Side-chain swaps in a minibinder against an Acinetobacter LprI-like protein

The target was an Acinetobacter protein containing a lysozyme inhibitor LprI-like N-terminal domain. The sequence used, which may represent one domain of the protein, was: MKRAYVFIVFSILSCGVFARDCNNAISQSDMNICANIAFKQSDKMLNDTFQKIISSKDLGFQKILKQAQRSWIKFRDDDCNVQSYPTREGSVQPMIYANCLKEKTDLRIADLNKILTCEEGDLACQLH

The site combined a helical surface, including target Met31, Ala35, Gln83, Val92, Met95, Ile96 and Asn99, with two loop segments, Asn23 to Ile26 and Pro86 to Ser91. The starting binder had 64 residues: SDKEEQAKQIYKNLKFLIKYVKKNGGKESKKFAKQMLKNYKKLVKDKDDPKLKELEKLVKEISQ

Co-folded model of the target and the binder:
Amino acid sequence: MKRAYVFIVFSILSCGVFARDCNNAISQSDMNICANIAFKQSDKMLNDTFQKIISSKDLGFQKILKQAQRSWIKFRDDDCNVQSYPTREGSVQPMIYANCLKEKTDLRIADLNKILTCEEGDLACQLH
Amino acid sequence: SDKEEQAKQIYKNLKFLIKYVKKNGGKESKKFAKQMLKNYKKLVKDKDDPKLKELEKLVKEISQ
């Protein structure tokens, strides 16, 4: 009876360990998934950066920045639909869409970080 | 064959991706283009394949 428990435990542990290798993705389906994972990581970093800023600013600035961020996210998603539209007949389109989202998101993170490093009244500190 | 169908799919998709990169750039898209070319090379084997030569040239152009 104790031997049967060991066999069951071993089988359960063996079945639960498959990691997607995004460094060597072969199928377009896997590459689409990997592109989306990379975007989700950048999207999390964007949200973390945004929360850092709003936690350090007064309520008036928070309100304005929240509205700007909502508008920017909507534009990002819509513009990436436009930019990926020519590829809509290919199984590659979800990957291209996710790549577009990630690239725009990484640029926005850089822009938001400029807010964190700017002191109030520093005329040399410009957002663009 | 299954390999032939996979190669046709990669060729089509990589051509779409190259067109996208030429217009928009993108670090991630350039990285995937290199990976898709690597996958294509494994399937065709013939280093003189005209489609392989075409794809190698295009991926090199967008990577610079």

In its first helix, Asn13, Phe16, Leu17 and Tyr20 lay mainly against the target stretch from Gln83 to Ile96. Its second helix ran from target Glu103 and Asn99, across Met31, to the backbone of Ala25 and Ile26. All structures and outcomes here were computed by a predictive model rather than measured, and real binding may differ. Each candidate was made from the current lead, initially the starting design, and compared with it.

The first candidate carried Tyr20Trp/Ser29Tyr. Binder Tyr20 had rested against target Gln83 and Ile96, while Ser29 had hydrogen-bonded to target Asn99. The pair was predicted to destabilize the complex severely. The binder could no longer be placed reliably, so its new contacts were unknown. Both swaps added bulk and may have crowded the interface, but their effects could not be separated.

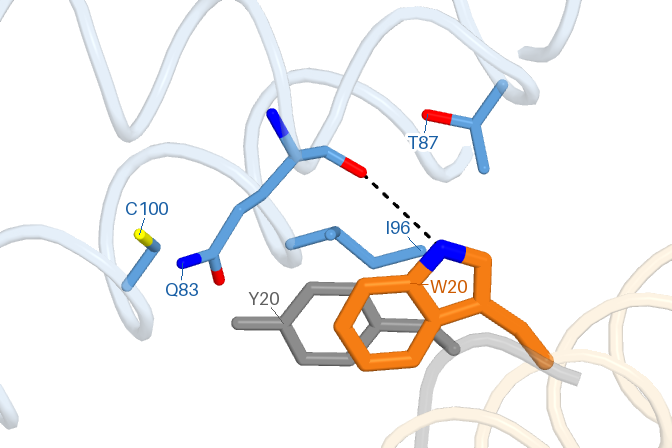
Tyr20Trp beside target Gln83, Thr87, Ile96 and Cys100, with the old side chain in gray, the new one in orange and target residues in blue. Dashes in these pictures mark polar contacts in a single prediction; the discussion ignores those that don't recur across predictions.

Gln9Tyr replaced a first-helix glutamine that only grazed target Ser91. A large destabilization was predicted. The tyrosine did lie against Ser91, so the contacts offered no clear explanation, although a bulky ring may be a poor partner for this small polar loop residue.

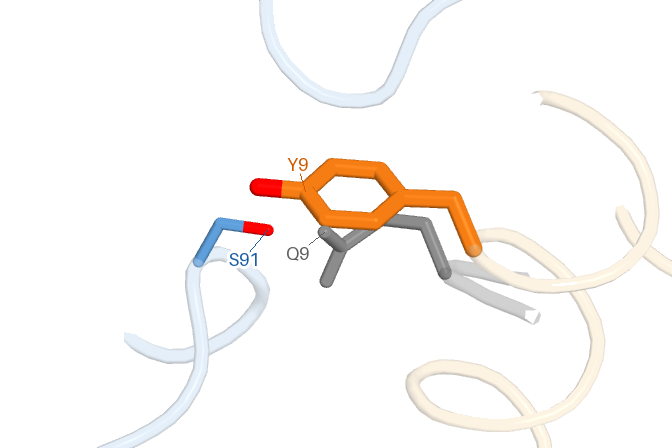
Gln9Tyr beside target Ser91.

Asn13Thr altered a residue that hydrogen-bonded to target Gln28 and Ser91 and leaned on Val92. The modelled complex was much less stable, and no dependable binding geometry emerged. Threonine is shorter, branches near the backbone and lacks an amide, so it probably could not reproduce the hydrogen bonds of asparagine.

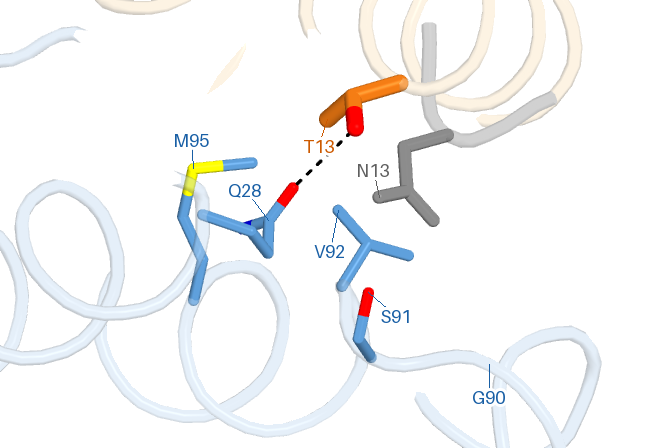
Asn13Thr with target Gln28, Ser91, Val92 and their neighbours.

Leu17Ile changed the branching of a side chain seated on target Met95 and Ile96. This swap was predicted to destabilize the complex. Isoleucine retained Ile96 but lost Met95, suggesting that this nonpolar patch selected for shape as well as hydrophobicity.

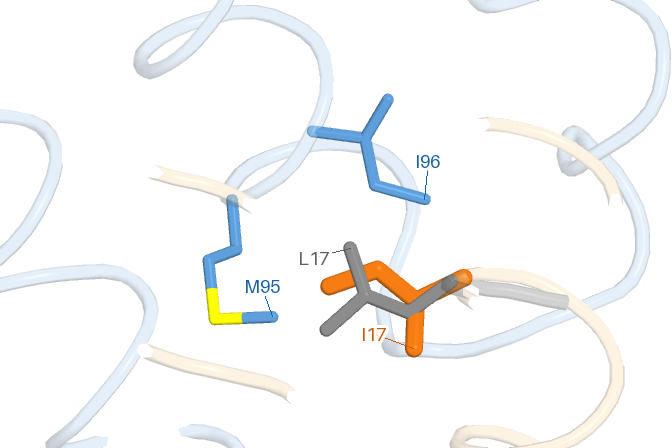
Leu17Ile beside target Met95 and Ile96.

Tyr20Val/Asn24His involved successive turns of the first helix, where Tyr20 contacted target Gln83 and Ile96 and binder Asn24 just reached Gln83. Predicted stability fell. Val20 kept only Ile96, while His24 settled against Gln83. The histidine contact may have been too little to compensate for removing the tyrosine ring, though neither swap was tried alone.

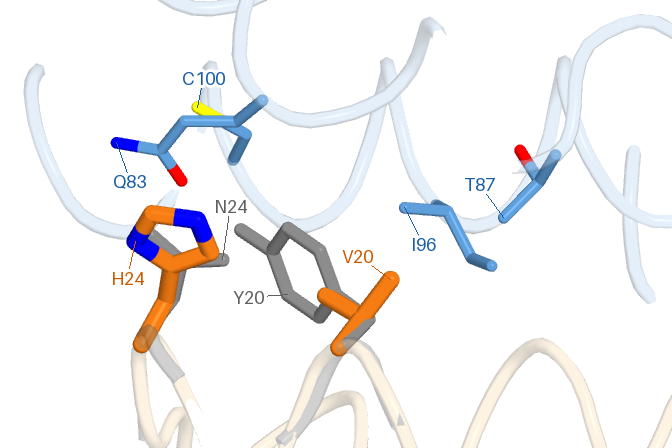
Tyr20Val/Asn24His with target Gln83, Thr87, Ile96 and Cys100.

Gln9Glu/Ser29Ala changed the glutamine near target Ser91 and the serine bonded to target Asn99. Computed stability was essentially unchanged, and the starting design remained the current lead. Glu9 formed a hydrogen bond to Ser91, whereas Ala29 only skimmed target Asn99 and Glu103. Binder Glu28 and Phe32 also lost their packing against Asn99. A gain at the loop may have offset losses on the helix.

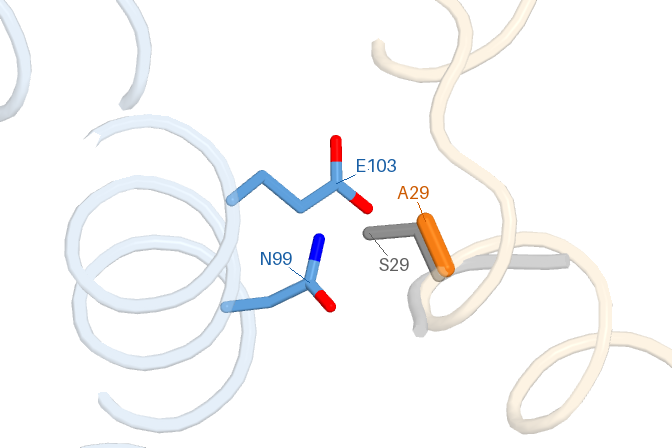
Ser29Ala beside target Asn99 and Glu103.

Phe16Trp/Phe32Ile replaced a ring on each binder helix. Phe16 had covered target Thr87, Gly90 and Val92, and Phe32 had sat among target Met31, Ala35, Met95 and Asn99. Together the swaps were predicted to destabilize the complex strongly. Trp16 met target Pro86, Thr87 and Val92, but Ile32 retained only Met95. Binder Leu17 lost Met95 and Ser29 lost its bond to Asn99, although Tyr20 and Asn24 gained contacts with target Gln83. Poorer coverage of the nonpolar helical surface was a plausible cause, with the share of each swap unresolved.

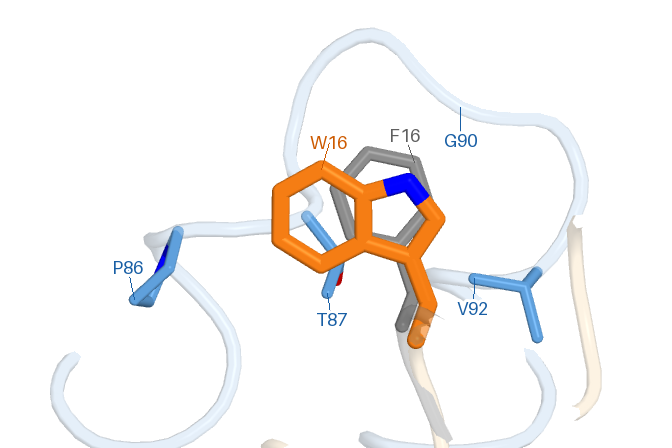
Phe16Trp with target Pro86, Thr87, Gly90 and Val92.

Lys12Tyr/Phe32Trp exchanged a lysine that brushed target Glu89 and enlarged the ring lying against target Met31 and Met95. The prediction was a less stable complex. Tyr12 found no persistent partner. Trp32 contacted target Met31, Cys34, Ala35 and Met95 but not Asn99, and binder Tyr20 gained a hydrogen bond to target Gln83. Either the loss of positive charge near Glu89 or an awkward fit of the larger ring could have been responsible.

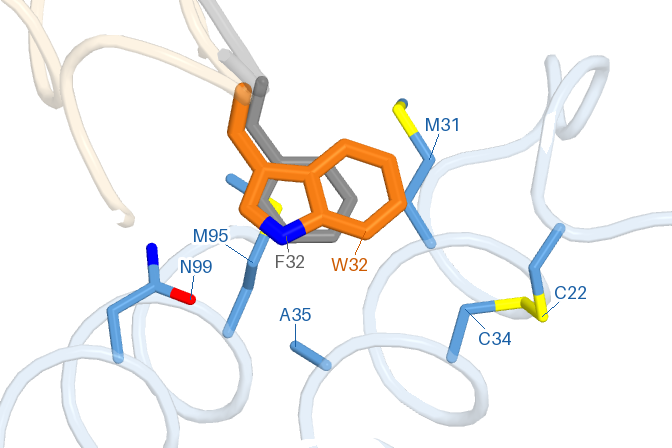
Phe32Trp among target residues including Met31, Cys34, Ala35, Met95 and Asn99.

Asn24Tyr replaced the binder asparagine at the fringe of target Gln83. It was predicted to stabilize the complex, and this candidate became the current lead. Tyr24 lay against Gln83, neighbouring Tyr20 gained a hydrogen bond to the same residue, and binder Gln35 picked up a contact with the target's own Asn24. The longer, flatter side chain probably covered a surface that asparagine could scarcely reach.

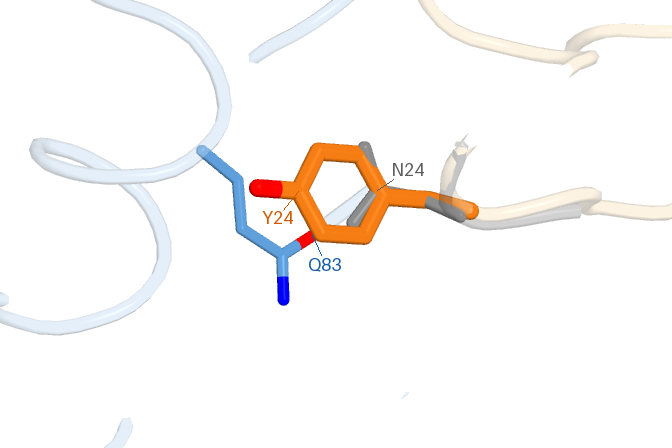
Asn24Tyr beside target Gln83.

With Tyr24 in place, Gln9Glu/Ser29Leu revisited the glutamine bordering target Ser91 and the serine bonded to target Asn99. Predicted stability rose, and both swaps joined the current lead. Glu9 hydrogen-bonded to Ser91, and Leu29 rested on Asn99. Binder Phe16 lost target Val92, and Glu28 lost target Asn99 and Lys102. A carboxylate is a good acceptor for a serine hydroxyl, and leucine may have supplied packing that alanine could not. The earlier alanine candidate lacked Tyr24, however, so the comparison did not isolate the contribution of leucine.

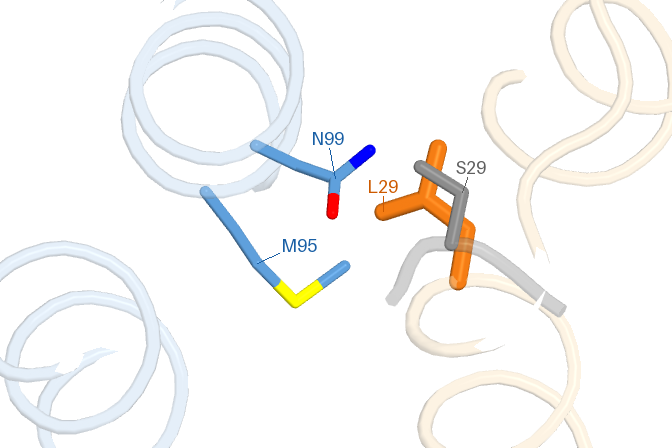
Ser29Leu beside target Met95 and Asn99.

Leu17Glu/Tyr24Lys introduced charges where the binder had contacted target Met95 and Ile96 through leucine and Gln83 through tyrosine. The complex was predicted to be far less stable, and its arrangement became uncertain. Burying a carboxylate against nonpolar side chains is usually costly, and removal of the Tyr24 ring may have added to the loss.

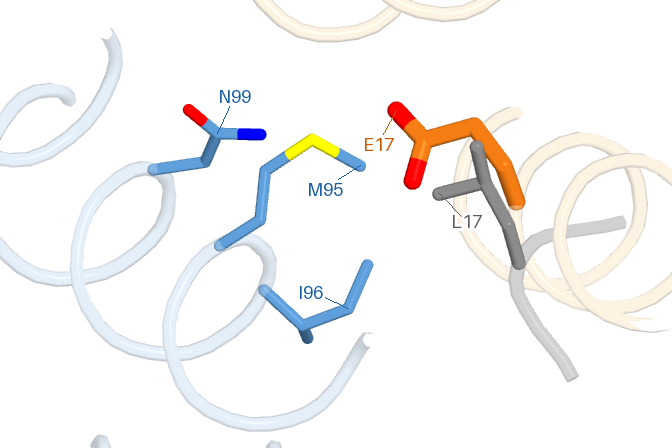
Leu17Glu with target Met95, Ile96 and Asn99.

Phe16Leu/Lys22Arg changed the ring that now lay over target Thr87, Glu89 and Gly90, along with a lysine that had no lasting target contact. The predicted effect was about neutral, and neither swap was kept. Leu16 touched target Thr87 and Val92, binder Tyr20 also reached Thr87, and Arg22 stayed unengaged. The loop appeared to accept an aliphatic side chain in place of a ring.

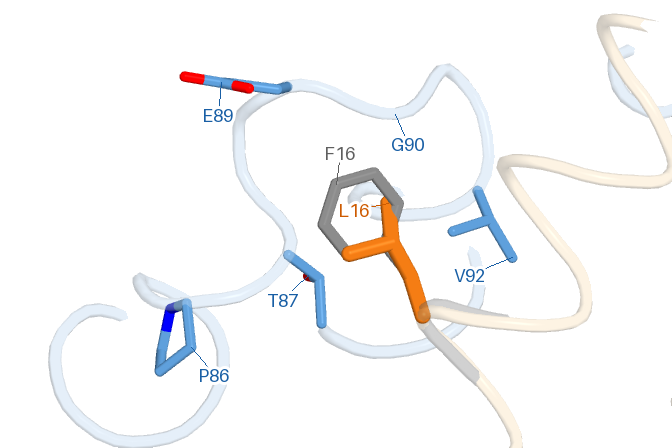
Phe16Leu with target Pro86, Thr87, Glu89, Gly90 and Val92.

Asn13Gln/Leu17Ala lengthened one side chain and shortened another. In the current lead, Asn13 hydrogen-bonded to target Ser91 and to the backbone of Ser91 and Val92, while Leu17 covered target Met95 and Ile96. Modelled stability dropped sharply. Gln13 lay against target Gln28 without those bonds, and Ala17 made no sustained contact. Binder Glu9 lost Ser91, and Lys12 and Phe16 lost target Glu89, although Leu29 gained Ile96. The pair seemed to loosen the first helix's hold along the loop.

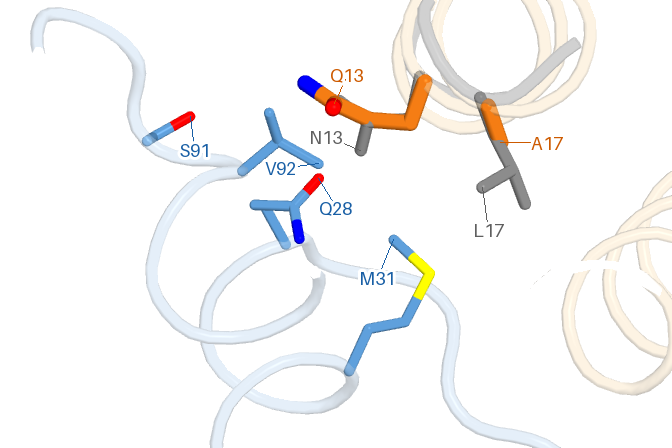
Asn13Gln/Leu17Ala, with the old binder laid onto the new pose, near target Gln28, Met31, Ser91 and Val92.

Glu9Leu removed the carboxylate bonded to target Ser91. Destabilization was predicted. Leu9 had no stable contact with the target, and binder Phe32 lost target Ala35 while Phe16 regained Val92. Taken with the earlier tyrosine swap, this suggested that position 9 benefited more from a well-placed hydrogen-bond acceptor than from hydrophobic bulk.

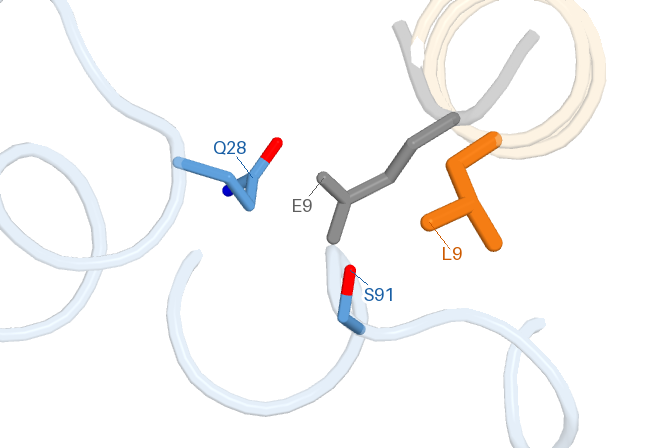
Glu9Leu beside target Gln28 and Ser91.

Phe16Leu/Phe32Met removed both the ring over target Thr87, Glu89 and Gly90 and the ring against target Met31, Ala35 and Met95. The complex was expected to be about as stable as before, and the current lead was retained. Leu16 again met Thr87 and Val92, with binder Tyr20 gaining Thr87, while Met32 contacted only Met95. Isoleucine had kept that same contact in a candidate that fared much worse, so contacts alone did not explain the tolerance. The flexibility of methionine or the different accompanying residues may have mattered.

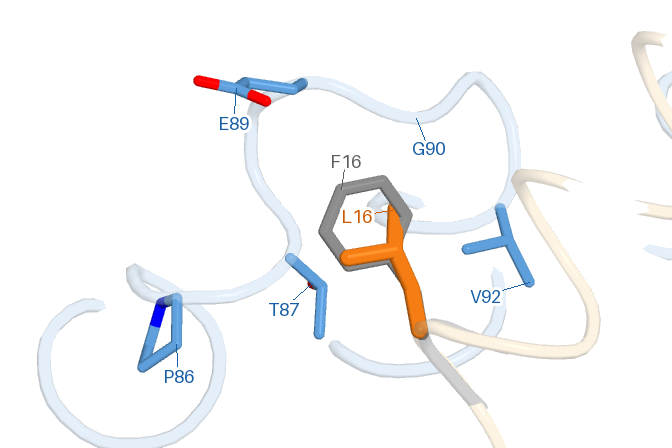
Phe16Leu beside target Pro86, Thr87, Glu89, Gly90 and Val92.

Gln35Phe replaced a second-helix glutamine resting on target Met31. The swap was predicted to destabilize the complex. Phe35 nevertheless reached target Asn24 and Ala25 as well as Met31, and binder Leu29 gained target Met95. These additions did not account for the result, though the ring may have shielded polar loop groups from water without bonding to them.

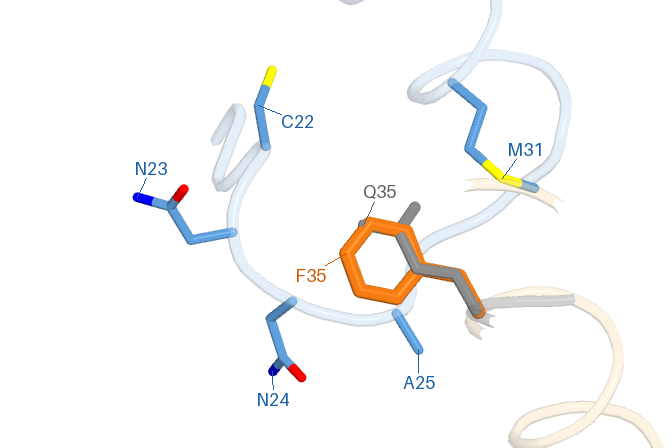
Gln35Phe with target Cys22, Asn23, Asn24, Ala25 and Met31.

Leu17Tyr placed a phenol ring where leucine had met target Met95 and Ile96. A large loss of stability was predicted. Tyr17 kept both partners, but binder Lys12 lost its hydrogen bond to the backbone of target Glu89, and Asn13 lost those to the backbone of Ser91 and Val92. The larger side chain probably shifted the first helix out of alignment with the loop.

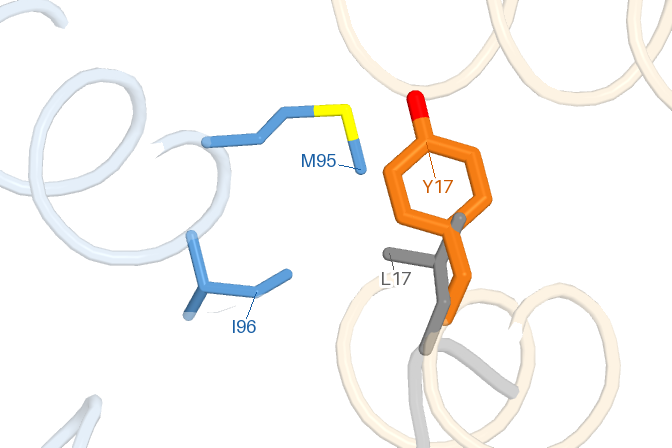
Leu17Tyr beside target Met95 and Ile96.

The best design overall carried Gln9Glu/Asn24Tyr/Ser29Leu. It was predicted to form a far more stable complex than the starting design, with a confidently modelled interface. Its sequence was: SDKEEQAKEIYKNLKFLIKYVKKYGGKELKKFAKQMLKNYKKLVKDKDDPKLKELEKLVKEISQ

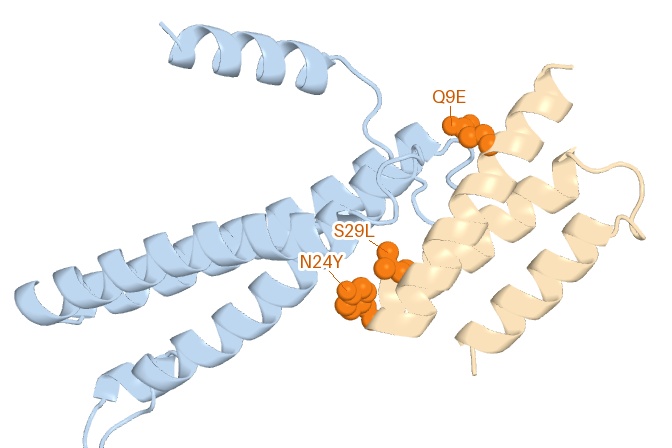
The final complex, with the target in pale blue, the binder in pale orange and the Gln9Glu/Asn24Tyr/Ser29Leu side chains as orange spheres.

Overall, the predictions favored a binder that combined hydrogen bonds to the target's Glu89 to Val92 stretch with closely fitted packing on the adjoining helices. On the first binder helix, this meant glutamate at position 9 for target Ser91, Lys12 and Asn13 for the target backbone, leucine at 17 for target Met95 and Ile96, and tyrosines at 20 and 24 around target Gln83. On the second, the favored design placed Leu29 against target Asn99, Phe32, Gln35 and Met36 around target Met31, and Asn39 on the backbone of target Ala25 and Ile26, although positions 36 and 39 were never varied. Leucine at 16 and methionine at 32 appeared to be acceptable nonpolar alternatives.

The predictions disfavored tyrosine or leucine at binder position 9, threonine at 13 and phenylalanine at 35, as well as every candidate that changed the shape, size or charge of Leu17. Paired swaps that introduced tryptophan, shortened Tyr20 or lengthened Asn13 also fared poorly. Added contact alone did not ensure a predicted gain, and preserving the hydrogen bonds to the loop appeared to matter more than adding bulk.